# Designing a minibinder against a Streptomyces phosphopantetheine-binding protein

The binder covered a largely helical patch on a Streptomyces phosphopantetheine-binding protein, where exposed leucine, isoleucine, methionine and aromatic side chains lay among serines and charged residues.

Target sequence: MEKALGECPGIAAAAAVEYPDPDGGHRIVGYVVPDTSGPAVTDAELLRSTAAALPVDAEPPVFVRLPVLPMTSGAGVDLAAVPAPPSRRETLRALFAEVLNRPTVTDGDSFFDLGGQSLLAIRLWGRIRSTFGRAIEMSDIFDHPTVEGLQARIHQAPAVPARPKLARRP

Starting minibinder, 71 residues: NPFFRHPDRRGPWVVEVEFIDEDGEEYEATIPFRTRRDAERFAREVQRQIREEGYPWYIIRVYRRRRRRRR

Backbone model:
């Protein structure tokens, strides 16, 4: 992945780091230094350019833009000088908070007790799929309406297949 | 959840929702239900909420999906 990121148009430097997640497995972080002489590169473009280098069914990487890649002497990226990625659970908690327009939520708070409604459940579902690349079903949100419950369900869900974009707007 | 009819992943009735929110973010969902009544109630609730938010564009459809196999 690191080589593919570095070859991406609009990227001056890149590094890929794999972090263990507290709930098992790993998260992949792509640190990228954009080439500021051109248009900004989107996460979708980064993912597209690196998809072949990712394992089958890999979760989408977290892309972090930096002004410079801090390097150690001969050992690669200086991990003490870059931001650590959030865990999957922290990410899901943030998605709940964002969709519900709340500053924070706990892992045991029910989405629906916090003011979740059917429209917001659809927004949460879409964000989970794009963020984790896992094909949870809408019924999963109603059956497991907490960060803790949904985290377990997301872990078990199959990878999202390459999906078409939304229908064209009028 | 006493106010929502539960989606049923095996149900033949589908609510298909597409919308763009106020920030331009696109959403698409296909939600199966066991009965037509539950699907229509969910669709009406989503439509009401979209209209209250003032989203610039949406499509909501309710239909019975084709059976997968001959059984």
């Amino acid at each position: 992945m690191e080589k593919a990121l570095g070859e991406c148009p609009g990227i001056a430097a890149a590094a890929a780091v794999e972090y263990p997640d507290p709930d098992g497995g790993h998260r992949i972080v792509g640190y990228v230094v954009p080439d500021t002489s051109g248009p900004a590169v989107t996460d979708a473009e980064l993912l597209r350019s690196t998809a072949a280098a990712l394992p089958v069914d890999a979760e989408p990487p977290v892309f972090v833009r930096l002004p410079v890649l801090p390097m150690t002497s001969g050992a690669g990226v200086d991990l003490a000088a870059v931001p650590a990625p959030p865990s999957r659970r922290e990410t899901l908690r943030a998605l709940f908070a964002e969709v519900l327009n709340r500053p924070t939520v706990t892992d045991g708070d029910s989405f629906f007790d916090l003011g979740g409604q059917s429209l917001l459940a659809i927004r949460l579902w879409g964000r989970i799929r794009s963020t984790f690349g896992r094909a949870i079903e809408m019924s999963d949100i109603f059956d497991h309406p907490t960060v803790e419950g949904l985290q377990a369900r997301i872990h078990q869900a199959p990878a999202v297949p390459a999906r078409p974009k939304l229908a064209r707007r009028p | 959840n006493p106010f929502f009819r539960h989606p049923d992943r095996r149900g033949p009735w589908v609510v298909e929702v597409e919308f763009i929110d106020e920030d331009g973010e696109e959403y698409e969902a296909t939600i199966p239900f066991r009965t037509r009544r539950d699907a229509e109630r969910f669709a009406r609730e989503v439509q009401r909420q979209i209209r209250e938010e003032g989203y610039p564009w949406y499509i909501i459809r309710v239909y019975r999906r084709r059976r997968r196999r001959r059984r």

The structures were all modelled, and each effect below reflects a computed assessment of the interface rather than an experiment.

The binder's first two strands and first helix met the target's S118, L119, I122, R123 and W125, while its N-terminal loop lay along the target's E137 to F142.

## Step 1: V46N

As long as V46N was included, the binder was predicted to underperform the starting design. V46, on the binder's first helix, had packed against the target's S118 and I122. Asparagine made a hydrogen bond to S118 but lost the packing, probably a poor trade beside a nonpolar isoleucine. The mutation was dropped.

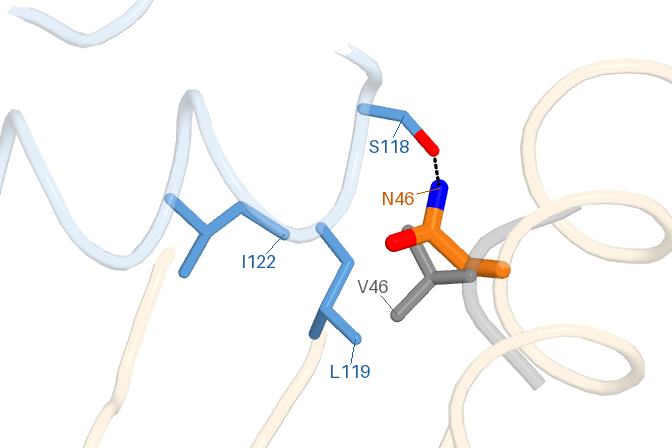
V46N beside the target's S118, L119 and I122, with the old side chain gray, the new one orange and target residues blue. The close-ups each come from a single predicted structure, whose polar contacts are dashed; a bond that most other predictions lack is treated as absent in the text.

## Step 2: A29V

A29V, applied to the starting design, yielded a tighter predicted binder. Both alanine and valine at this second-strand position touched the target's I122 and W125. Valine's extra methyl groups plausibly filled that hydrophobic space better, and its branched shape suits a strand. This became the best design so far.

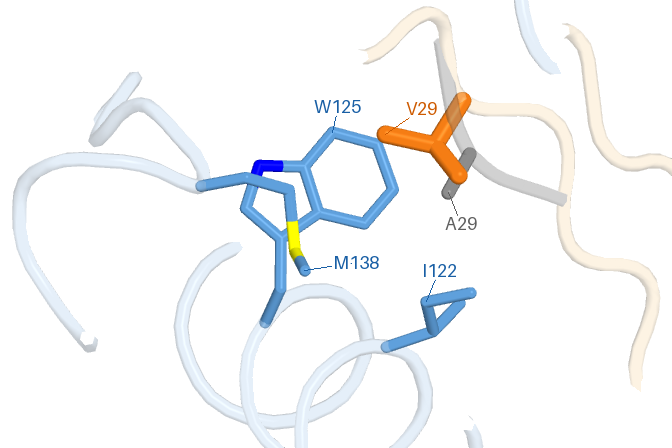
A29V with the target's I122, W125 and M138.

## Step 3: E18N

The predicted binding verdict for E18N was no real change. Neither side chain at this first-strand position kept a contact with the target, so the charge apparently mattered little. Elsewhere, the binder's F4 slipped off the target's Q117. E18 stayed.

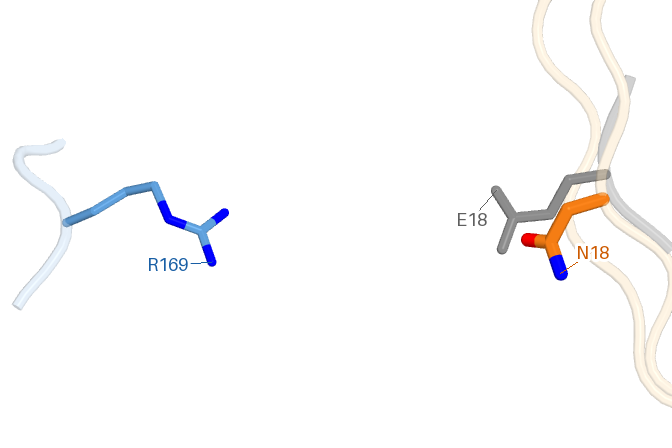
E18N and the target's R169.

## Step 4: P2E

The binder with P2E was a comparable hit to the best design so far in the prediction. This N-terminal loop position had no lasting target contact as proline or glutamate, which likely explains the indifference. P2 was retained.

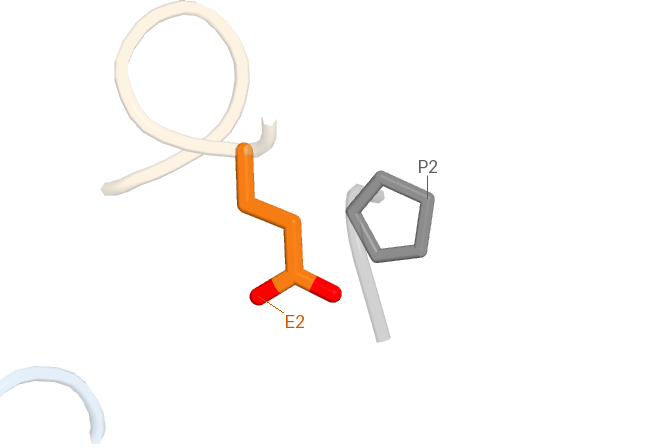
P2E, with no target residue near enough to draw.

## Step 5: E22N, E28Q and Q49M

Predicted binding under E22N, E28Q and Q49M was preserved. The binder's loop residue 22 lost a faint contact with the target's R123, and strand residue 28 still only grazed the target.

On the first helix, Q49 had hydrogen-bonded to the target's Q117, S118 and L119 backbone. Methionine gave up those bonds but still packed against Q117 and L119, suggesting that packing could suffice here, though the accompanying mutations blur that reading. None was kept.

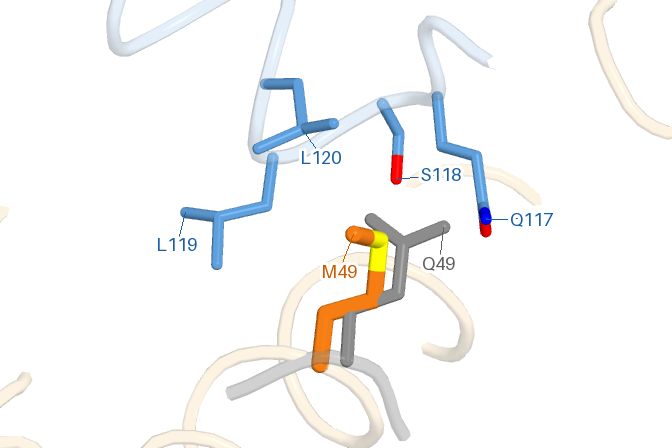
Q49M with the target's Q117, S118, L119 and L120.

## Step 6: E22K

When E22K was introduced into the best design so far, predicted binding held steady. The loop glutamate had only brushed the target's R123, and lysine made no lasting contact, so the charge reversal was probably too remote to matter. The binder's Y55 also lost its hydrogen bond to R123. E22K was not adopted.

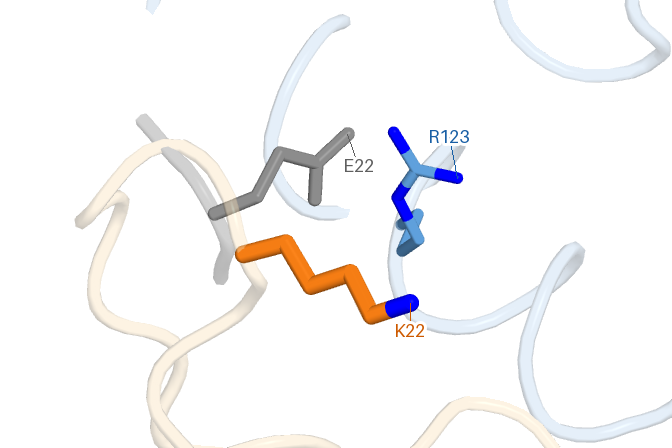
E22K and the target's R123.

## Step 7: F4V, D21E and W57E

With F4V, D21E and W57E included, the binder was expected to track the best design so far closely. Its loop residue F4 had packed against the target's F112, Q117, S118 and F142, all of which valine lost. D21E reduced a first-strand salt bridge with the target's R123 to a glancing touch. Third-strand residue 57 had no stable contact either way.

The binder's F19, Y27 and V29 also shed some packing, while its R9 gained a salt bridge to the target's D143 and F19 reached W125. These gains may have compensated, but the contacts don't clearly explain the tie. The set was dropped.

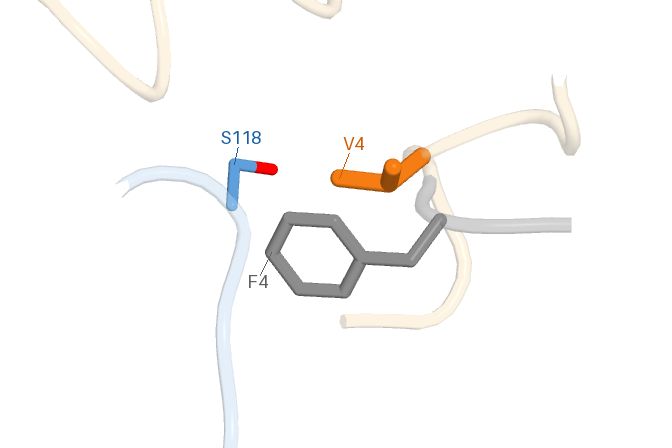
F4V near the target's S118, with the old binder overlaid on the new pose.

## Step 8: P7W

P7W yielded a looser predicted binder. Proline in the N-terminal loop had rested on the target's F142, and tryptophan extended that contact to S139 and D143. The added contacts don't explain the decline; perhaps the loop needed proline's rigidity, or the large ring fitted poorly beside polar residues. P7 stayed.

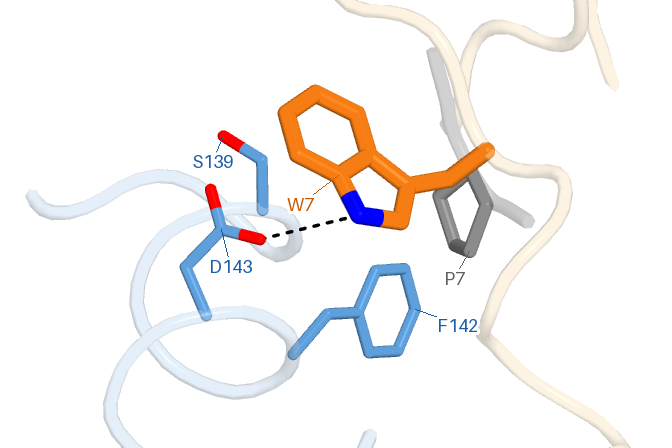
P7W with the target's S139, F142 and D143.

## Step 9: F19N, E25R and Y27T

For F19N, E25R and Y27T together, the verdict was far worse predicted binding. On the binder's first strand, F19 had covered the target's L119, I122 and R123, and asparagine held none of them. On the second strand, Y27 had packed against the target's R123 and G126, whereas threonine merely skimmed W125. Position 25, previously without a steady contact, now put an arginine near the target's R48.

Losing both aromatic rings seems the likeliest cause, with charge repulsion possibly adding to it, but the effects weren't separated. All were discarded.

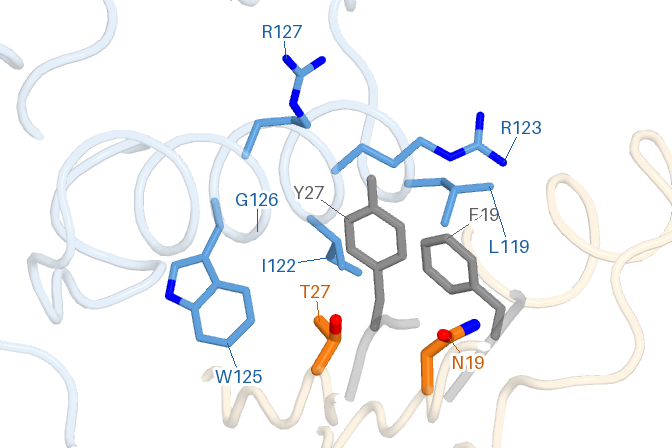
Y27T and F19N with the target's L119, I122, R123, W125, G126 and R127.

## Step 10: R5P, E45Q and E53A

The binder with R5P, E45Q and E53A came out as a stronger predicted hit than the best design so far. On the first helix, E45 had only grazed the target's S118, while glutamine hydrogen-bonded to it as the binder's Q49 let go of that serine. E53A removed a marginal contact with the target's L119.

In the loop, R5 had made no lasting contact, and proline lightly touched the target's F142. The binder's P7 gained packing on M138 and its R9 engaged E137 and S139 more fully, although its F4 left S118 and F142. A better-seated loop and less charge beside the nonpolar patch could both have helped, but no single mutation can be credited. All three were carried forward.

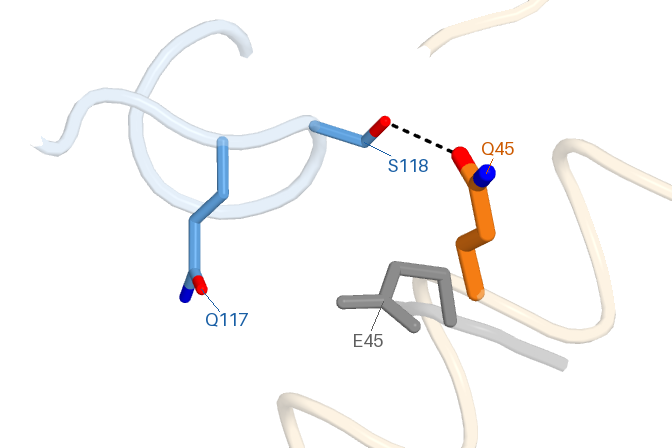
E45Q with the target's Q117 and S118.

## Step 11: E26K

Modelled binding under E26K was maintained. This second-strand position had no steady target contact with either charge, so there was apparently little to gain or lose. E26 remained.

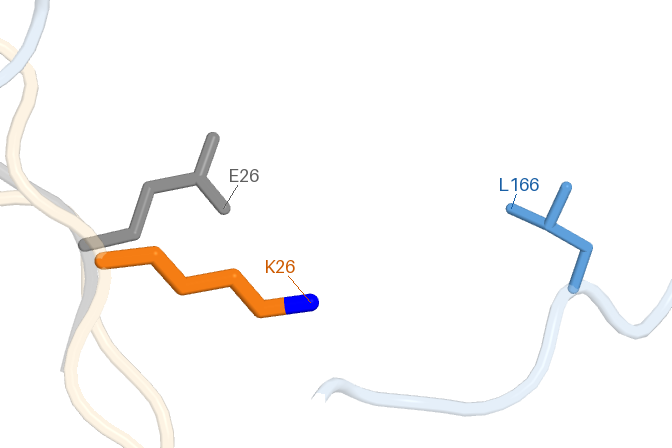
E26K and the target's L166.

## Step 12: E22L

When E22L went into the best design so far, predicted binding stayed level. Leucine lost glutamate's faint touch on the target's R123 and found no nonpolar partner. Like asparagine and lysine before it, it pointed to a tolerant loop position, and it wasn't kept.

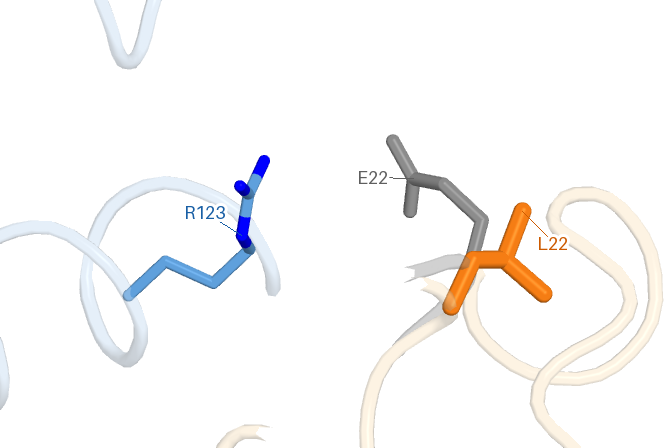
E22L and the target's R123.

## Step 13: F42Y

Carrying F42Y, the binder was predicted to keep pace with the best design so far. F42, on the first helix, had packed against the target's S118, I122 and F142. Tyrosine kept the S118 contact and hydrogen-bonded to its backbone, which may have offset losing the other two. F42 stayed.

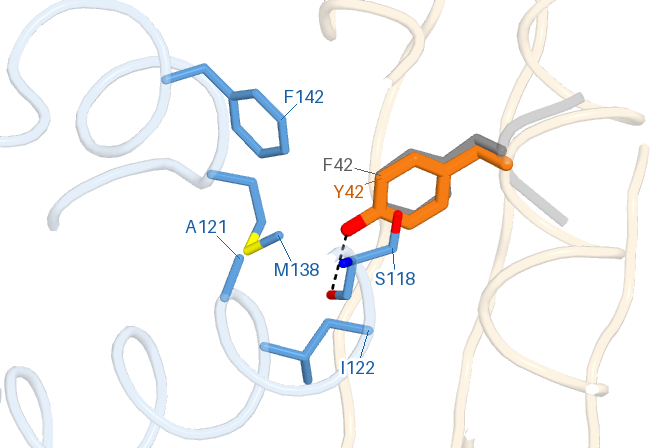
F42Y with the target's S118, A121, I122, M138 and F142.

## Step 14: E25D

E25D gave a binder computed to be equivalent to the best design so far. Shortening this second-strand side chain preserved its charge and removed only a fleeting contact with the target's A167, presumably worth little. It was not carried forward.

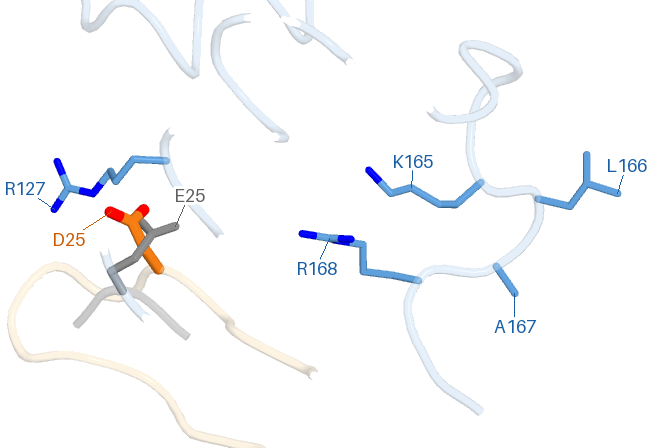
E25D with the target's R127 and K165 to R168.

## Step 15: Y55L

The verdict on Y55L was steady predicted binding. The binder's loop tyrosine had packed against the target's L119 and hydrogen-bonded to R123, while leucine only brushed L119. That bond had also disappeared without a net penalty in steps 5 and 6, so it looked dispensable. Y55 nevertheless remained.

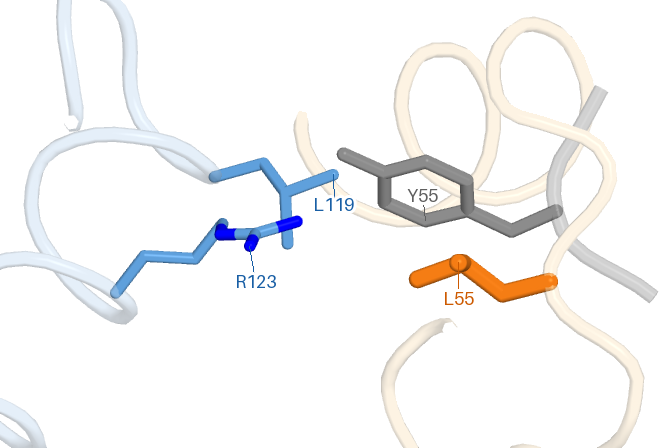
Y55L with the target's L119 and R123.

## Step 16: I50M

The binder with I50M was modelled as a similar hit to the best design so far. Both side chains packed against the target's L119 from the first helix, suggesting that hydrophobic character mattered more than exact shape. I50 was retained.

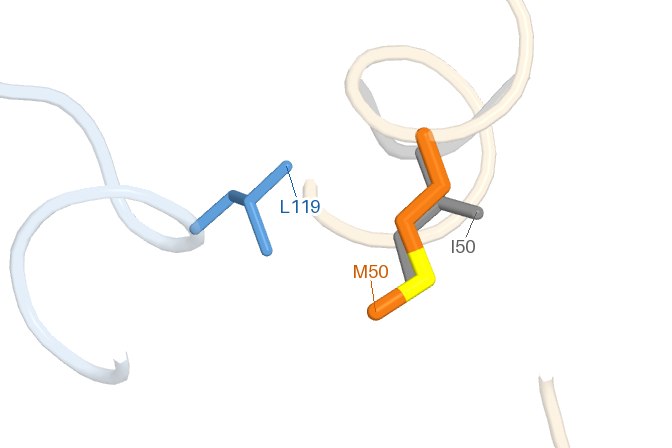
I50M and the target's L119.

## Step 17: R9Y, G24Y and V29R

Predicted binding under R9Y, G24Y and V29R was severely impaired. The binder's loop residue R9 had formed salt bridges with the target's E137 and D140 and a hydrogen bond with S139; tyrosine only grazed E137. Second-strand position 24 lost a slight contact with the target's R169.

V29R still packed against the target's I122 and W125, but brought a positive charge onto that hydrophobic surface and close to its R129. This and the lost salt bridges were both plausible causes, though neither was isolated. The set was dropped.

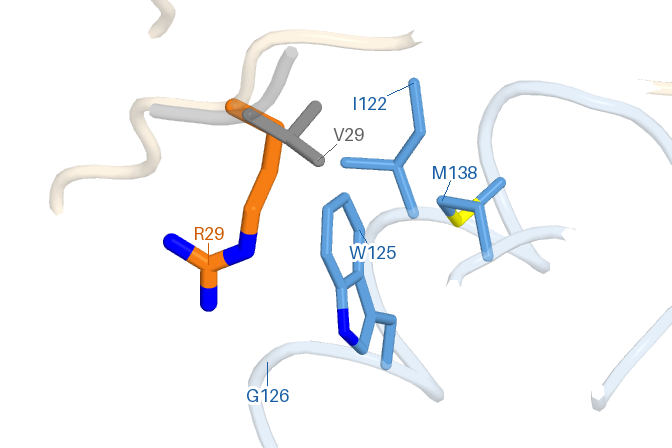
V29R with the target's I122, W125, G126 and M138.

## What this target wants from a binder

The best design overall came from step 10 and carried R5P, A29V, E45Q and E53A. It was predicted to bind better than the start, with a confidently modelled interface.

Final sequence: NPFFPHPDRRGPWVVEVEFIDEDGEEYEVTIPFRTRRDAERFARQVQRQIREAGYPWYIIRVYRRRRRRRR

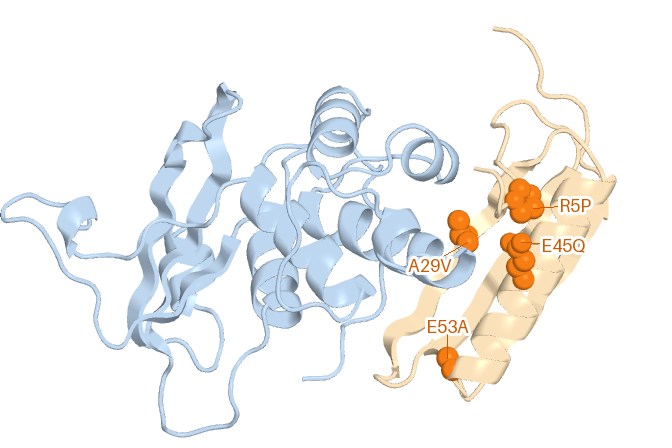
The final complex, with the target pale blue, the binder pale orange and side chains that differ from the start as orange spheres.

The predictions favored nonpolar cover over the target's L119, I122 and W125, supplied by the binder's V17, F19, Y27, V29, I31, F42, V46 and I50. Single mutations most directly supported valine at 29 and 46, while tyrosine at 42 and methionine at 50 were tolerated.

Around that core, they favored keeping the binder's P7 against the target's F142. Evidence from combined mutations also supported aromatic rings at binder positions 19 and 27, arginine at 9 facing the target's E137 and D140, and glutamine at 45 beside its S118. Binder positions 2, 18, 22 and 26 appeared forgiving.

The predictions argued against trading core packing for a hydrogen bond at binder position 46 and against tryptophan at 7. More tentatively, they disfavored small polar residues at 19 and 27, and arginines at 25 or 29, near the target's own positive charges.